Client: The target is a DUF1877 domain-containing protein from Mycobacteriales.

Target sequence: MGIRYYAYALQPNDVAAARRDPYPFMSDDPFMDAWGQPECPDSLYLDKAWRELQHVFAGKDGNNCPRVALELVKGKVTLVGDGQHRGFVQVLPPEVVKSIAKDIALVEPVDDATIKEAFPNSNADYVNEFLGRAQRFTTGLARQGLGLVYAIQ

Starting minibinder: SPRLLSEEEKRKALRIFAIEVVEMLREKSPELGDFMYYELKYFVEAGVDLKEALKEVFRVMKEYKKSEEDVDVMEDAFVRAVLRVEKELRQ

The predicted pose of the binder on its target:
Amino acid sequence: MGIRYYAYALQPNDVAAARRDPYPFMSDDPFMDAWGQPECPDSLYLDKAWRELQHVFAGKDGNNCPRVALELVKGKVTLVGDGQHRGFVQVLPPEVVKSIAKDIALVEPVDDATIKEAFPNSNADYVNEFLGRAQRFTTGLARQGLGLVYAIQ
Amino acid sequence: SPRLLSEEEKRKALRIFAIEVVEMLREKSPELGDFMYYELKYFVEAGVDLKEALKEVFRVMKEYKKSEEDVDVMEDAFVRAVLRVEKELRQ
């Protein structure tokens, strides 16, 4: 069962509305929209790498001071008892997106040994590809003064 | 962001994608692997652009195979194949 990350840019005037009801601001067919468009500067797709990125942003060596970039992927999925799960949806206002963009830009690519220690079936090339996408996306949104809505579902 | 690709690069991308997807799907589900082999073989022979082939393959998959697990396995194979294509074309 695959749980994937999707994010969409929000105009500042839409943040309040998205907090009340996020679904109109999100795709009805998120996987196809993420890959079917030639250019998609107003959306971010992280696949299943949101788990590795949570680990990277939370601190490797037992540090309990997670970095600001964790706010981009800080969701958890709740199982509801029959193999189903509830997704996580979060709206981030422009000021939080700007803070994330500043912090995530400082994150260096991770090495393979570090990733495989926590995620044996993952690898650094995979995680770093999506880290780079997240860096470019949040930088772009911050420049435009935009917020975002994200879902882990 | 994708850059402009030559027609030869587009065809190479489709062939790499097709091989990776079929191999990964066959490991997880021989039935899905065979289904994907026949769908992608048609597009590879016709020289269809990778993004157009992907749209059609996912449309057919949603119509034919509707279990969430089958869709997830295909999406995993697709993502890894696209990443492989992008890596090969960065050279």

Consultant: Every structure and binding effect here is computed, not measured.

Client: If F58L/D72L/D76G/L83F were the only difference from the starting design, our first template, would binding remain the same?

Consultant: No, it is predicted to decrease, and the binder has no reliable placement. Its Asp72 and Asp76 form salt bridges with target Arg4 and Lys48, which leucine and glycine cannot. That may matter, but the hydrophobic contacts at binder positions 58 and 83 change too.

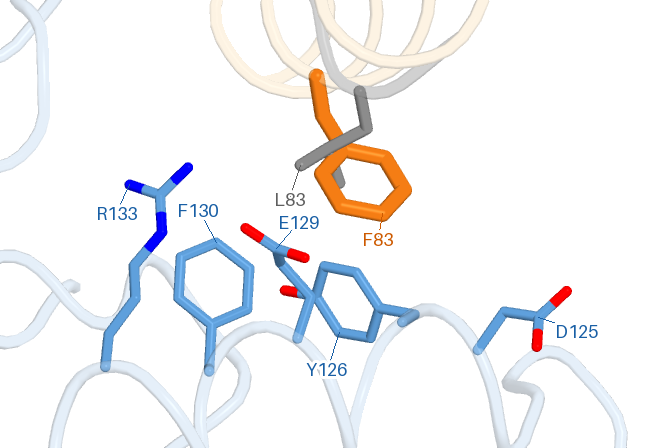
L83F near target Tyr126, Glu129 and Phe130, with the old side chain gray, the new one orange and target residues blue. Here and below, any dashes link polar atoms that lie close in one sampled model; the text follows the consensus of the predictions, so the two can differ.

Client: Rate S1R/K62V/D72Y/L83N: helps, hurts, or neutral?

Consultant: It hurts in the prediction, leaving the docking uncertain. Binder Ser1 has no lasting contact to lose, but replacing Lys62 and Asp72 removes charges that pair with the target. Polar asparagine also seems ill-suited to replace Leu83 against target Tyr126 and Phe130.

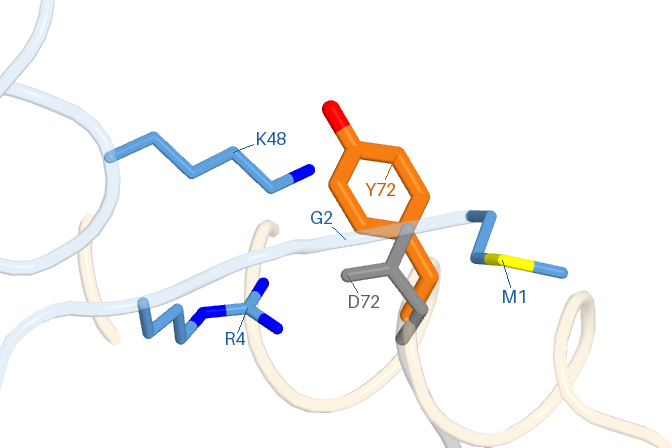
D72Y laid onto the template's pose, near target Gly2, Arg4 and Lys48.

Client: Does F58Y/F78K/V79I/E86D reduce the binder's affinity for the target?

Consultant: Yes, predicted affinity falls, and no dependable complex emerges. Binder Phe58, Phe78 and Val79 all touch target Phe31, so added polarity or bulk may disturb that cluster. Shortening binder Glu86 could also strain its salt bridge with target Arg133.

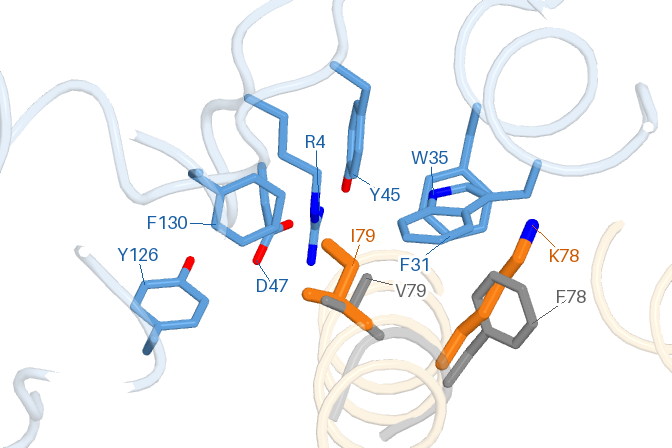
V79I/F78K laid onto the template's pose, near target Phe31, Trp35 and Tyr45.

Client: With V82M alone, would binding remain the same?

Consultant: No, it is predicted to increase, and this becomes the template. Like valine, binder Met82 rests on target Trp35, but its longer, flexible side chain probably fits the ring better. Binder Phe58 also trades target Phe31 for Trp35 and Gly36.

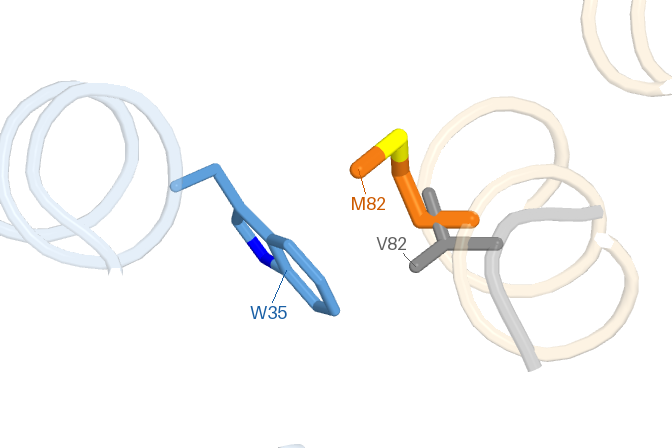
V82M beside target Trp35.

Client: How does M61F/E68Q rate?

Consultant: It hurts predicted binding badly. Binder Met61 lies against target Phe31, whereas phenylalanine there keeps no stable contact, and position 68 loses a marginal touch. The binder shifts, and its Asp72 separates from target Lys48. Perhaps the rigid ring cannot fit where methionine does.

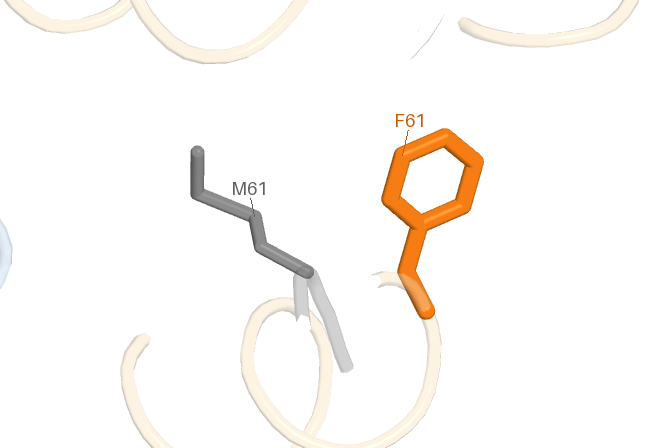
M61F with the old binder laid onto the new pose and no target residue close enough to show.

Client: Does F58L/E75Y reduce affinity?

Consultant: No, it raises predicted affinity, so both changes join the template. Binder Leu58 sits on target Phe31 and Met32, leaving Trp35 and Gly36. Tyr75 gives up glutamate's salt bridge with target Arg4 but lies against both Arg4 and Phe31, as suits an aromatic ring. Binder Asp72 also gains a backbone hydrogen bond to Arg4. Neither change can take sole credit.

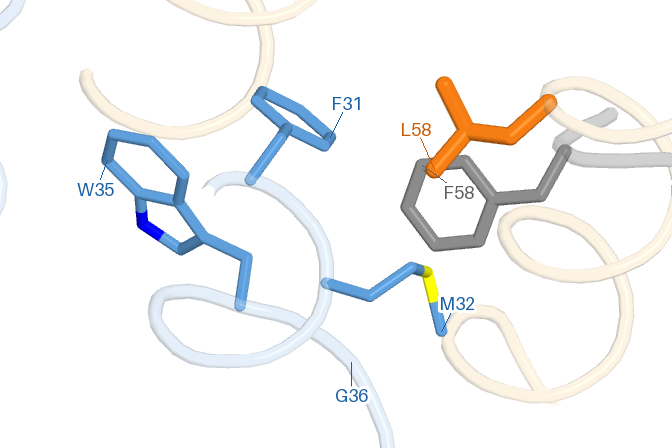
F58L among target Phe31, Met32, Trp35 and Gly36.

Client: Would binding stay the same with K51V/M82F?

Consultant: Yes, the prediction is about the same, so the template stands. Binder position 51 still touches target Gly36, while Phe82 keeps Trp35 and adds Phe31. Position 82 apparently accepts another large hydrophobic residue.

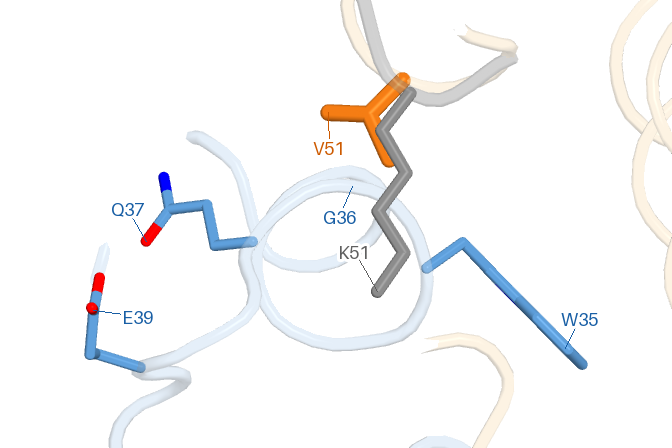
K51V near target Trp35, Gly36 and Gln37.

Client: Does K62Y/D72L help, hurt, or neither?

Consultant: It hurts severely in the prediction, with no trustworthy binding position. Binder Lys62's salt bridge to target Asp29 also disappears in the previous design at little cost. Suspicion therefore falls on binder Asp72, which hydrogen-bonds to target Gly2 and pairs with Arg4 and Lys48.

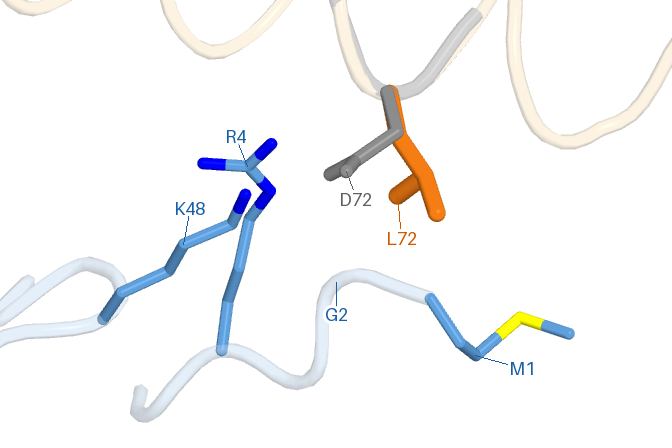
D72L laid onto the template's pose, near target Gly2, Arg4 and Lys48.

Client: Does E52F/L54G reduce affinity?

Consultant: Yes, predicted affinity drops sharply. Binder position 52 stays clear of the target, but Leu54 covers target Phe31, Met32 and Trp35, and glycine only grazes the latter two. Glycine probably leaves a cavity and may loosen the helix.

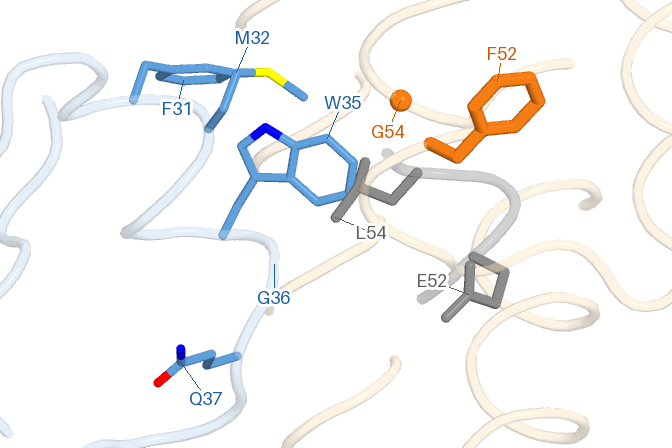
L54G/E52F near target Phe31, Met32 and Trp35.

Client: If V60A were the only difference, would binding remain the same?

Consultant: Yes, roughly, as modelled, and the template stays. Neither valine nor alanine at binder position 60 holds a target contact, and nearby packing rearranges with no clear net effect.

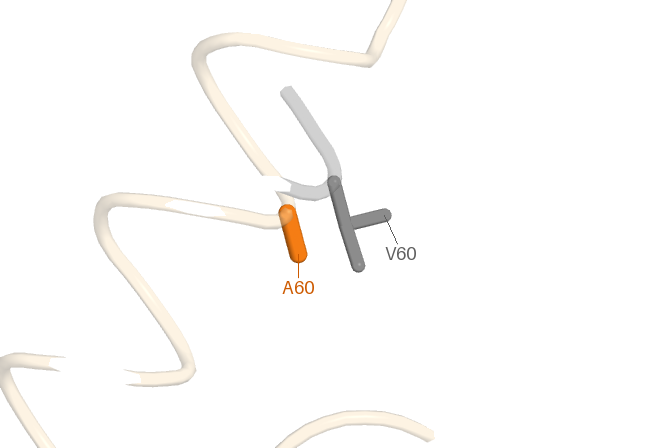
V60A, with no target residue near enough to draw.

Client: How would you rate K51Q/F78S?

Consultant: Neutral in the prediction, so it is not kept. Binder Gln51 adds a hydrogen bond to the backbone of target Gly36, and Ser78 still touches Phe31. The ring at binder position 78 looks dispensable, though a gain could be masking a loss.

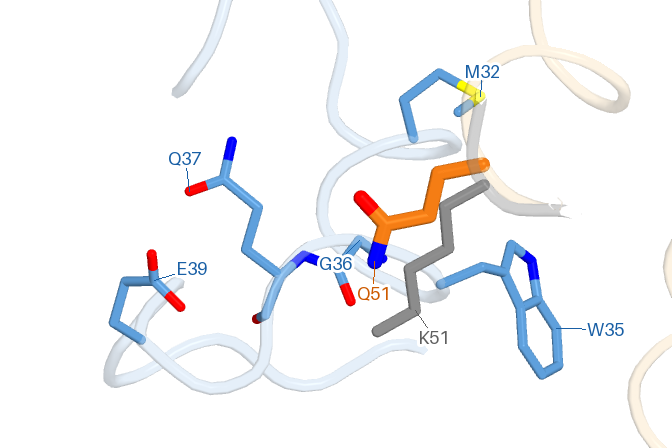
K51Q near target Trp35, Gly36 and Gln37.

Client: Does K62Y/Y75W lower affinity?

Consultant: Yes, the computed affinity is lower. Binder Tyr62 loses lysine's salt bridge to target Asp29. Trp75 keeps target Arg4 and Phe31, reaches Met1 and hydrogen-bonds to Tyr45. Extra contacts need not mean a better fit, and these do not explain the decline.

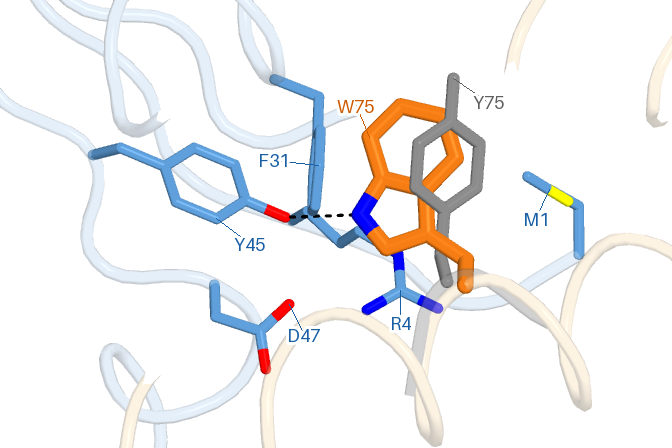
Y75W among target Met1, Arg4, Phe31 and Tyr45.

Client: Would E52D/M82K leave binding the same?

Consultant: No, it is predicted to decrease greatly. Binder position 52 still has no stable contact. Lys82 touches target Trp35 as methionine does, but brings a charge to a hydrophobic patch, a likely penalty. Binder Leu54 and Leu58 also lose target Phe31.

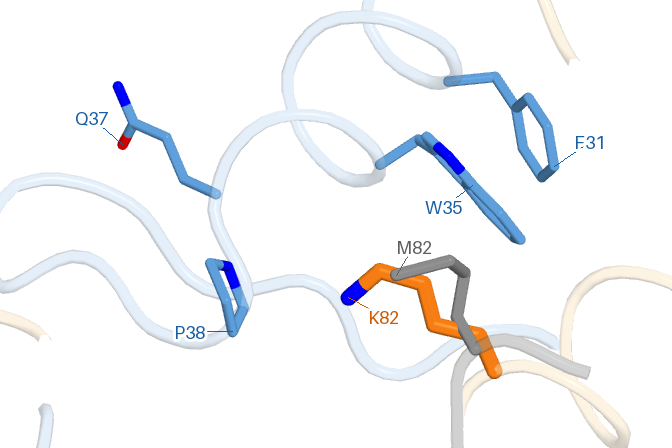
M82K near target Phe31 and Trp35.

Client: Rate L54I/L58W: helps, hurts, or neutral?

Consultant: It hurts, with a large predicted loss. Binder Ile54 loses target Trp35 and only brushes Phe31 and Met32, while Trp58 keeps Met32 but loses Phe31. Shape seems to matter here, since both replacements are still hydrophobic.

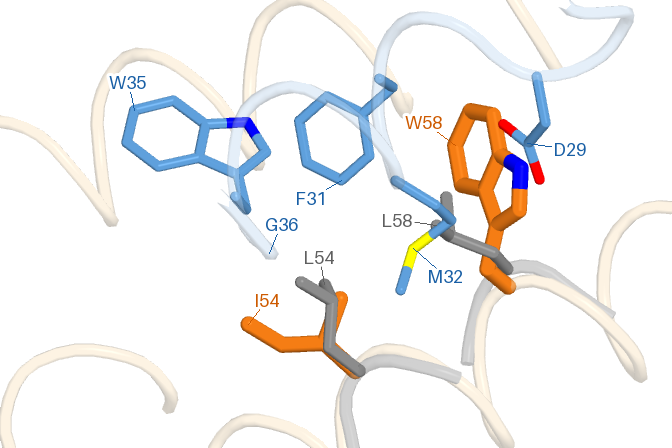
L54I/L58W near target Phe31, Met32 and Trp35.

Client: Does K55M/K62R/M82K/E86I reduce affinity?

Consultant: Yes, the modelled affinity falls. Binder Met55 keeps target Met32, and Arg62 preserves the Asp29 salt bridge. Lys82 again puts charge by target Trp35, though it now hydrogen-bonds to that residue's backbone. Ile86 forfeits glutamate's bonds to target Trp35 and Arg133. These last two changes are the likelier causes.

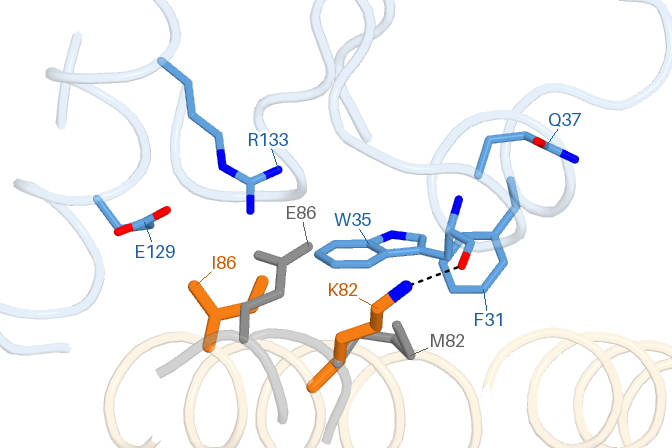
E86I/M82K near target Trp35, Glu129 and Arg133.

Client: With only K55R, would binding remain the same?

Consultant: Yes, predicted binding is about level, and the template is unchanged. Both long, positive side chains lie against target Met32. Binder Lys62 loses its salt bridge to target Asp29, again with little apparent cost.

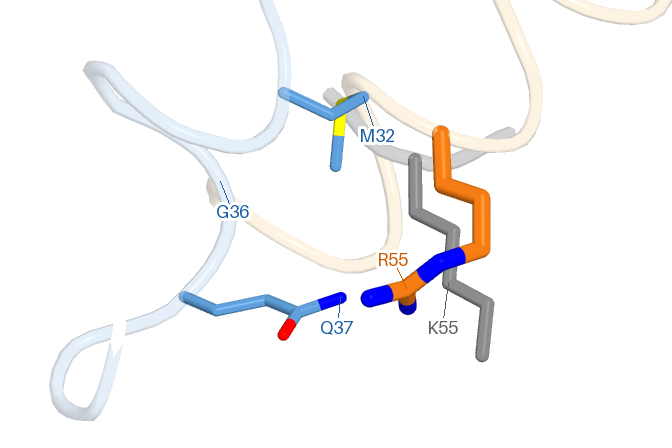
K55R near target Met32, Gly36 and Gln37.

Client: How does D76L/V79A/L83M/K87F rate?

Consultant: It hurts predicted binding heavily, and no convincing arrangement remains. Binder Leu76 cannot pair with target Arg4 and Lys48, and Ala79 offers less surface to Phe31 and Trp35. Binder Leu83's packing on target Phe130 is also at stake, while Lys87 has little contact to lose. The blame cannot be divided.

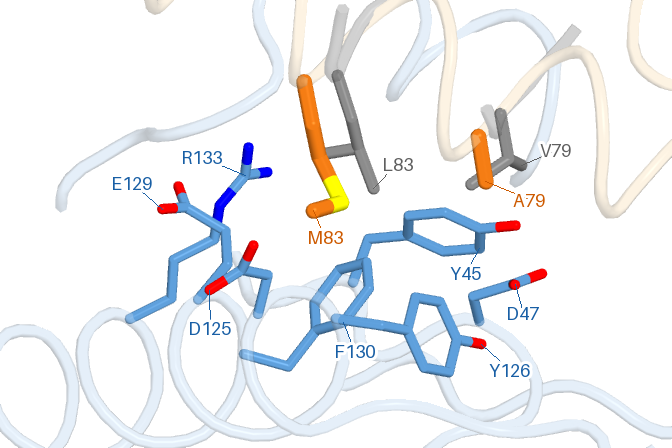
L83M/V79A laid out near target Tyr45, Asp47, Tyr126 and Phe130.

Client: Does E23K/Y64A/R80Y/R84K reduce affinity?

Consultant: No, it raises predicted affinity, and this becomes the template. None of the new residues holds a target contact, and binder Arg80 only skims target Asn121 beforehand. Elsewhere, binder Pro2 meets target Pro38, and Lys51 hydrogen-bonds to the backbone of target Met32. The effect may be indirect; contacts at the changed positions do not explain it.

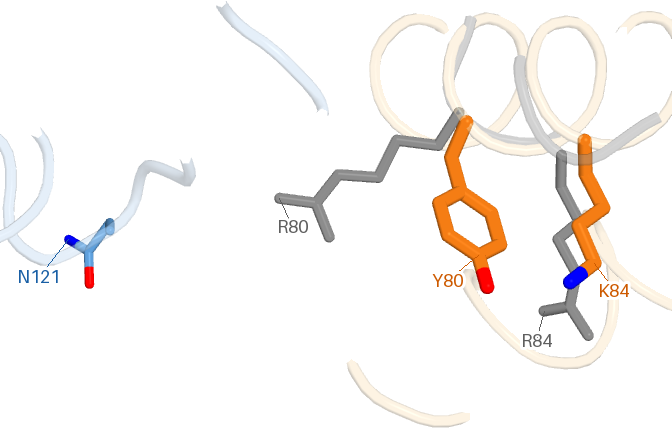
R80Y/R84K near target Asn121.

Client: Which design is best overall?

Consultant: This last one, combining V82M, F58L/E75Y and E23K/Y64A/R80Y/R84K. It is predicted to bind far better than the start, with a confidently modelled interface.

Final sequence: SPRLLSEEEKRKALRIFAIEVVKMLREKSPELGDFMYYELKYFVEAGVDLKEALKEVLRVMKEAKKSEEDVDVMYDAFVYAMLKVEKELRQ

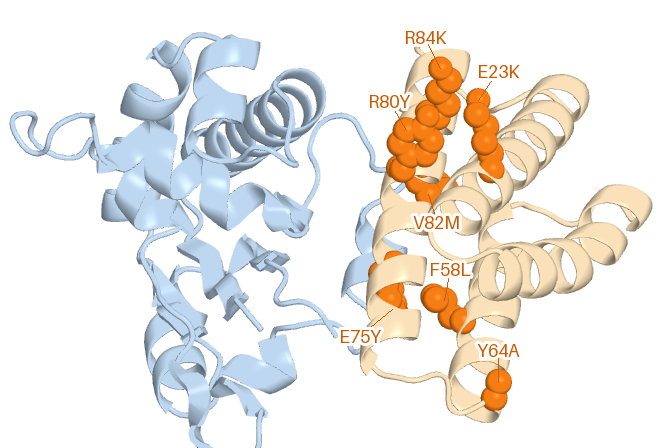
The final complex, with the target pale blue, the binder pale orange and side chains that differ from the start as orange spheres.

Client: What does this target want from a binder?

Consultant: The predictions favor well-fitted hydrophobic side chains over target Phe31, Met32 and Trp35: leucine at binder positions 54 and 58, tyrosine at 75, valine at 79, and methionine or perhaps phenylalanine at 82. They also favor keeping binder Met61, and Leu83 against target Phe130.

Around that patch, they favor acidic residues: binder Asp72 and Asp76 facing target Arg4 and Lys48, and Glu86 facing Arg133. Binder positions 51, 55, 60 and 78 look more tolerant.

They disfavor removing those acids, putting lysine at 82, using glycine or isoleucine at 54, and placing bulky rings at 58 or 61. Most of these preferences are inferred from changes made together, so each is less certain than the predicted gain from V82M alone.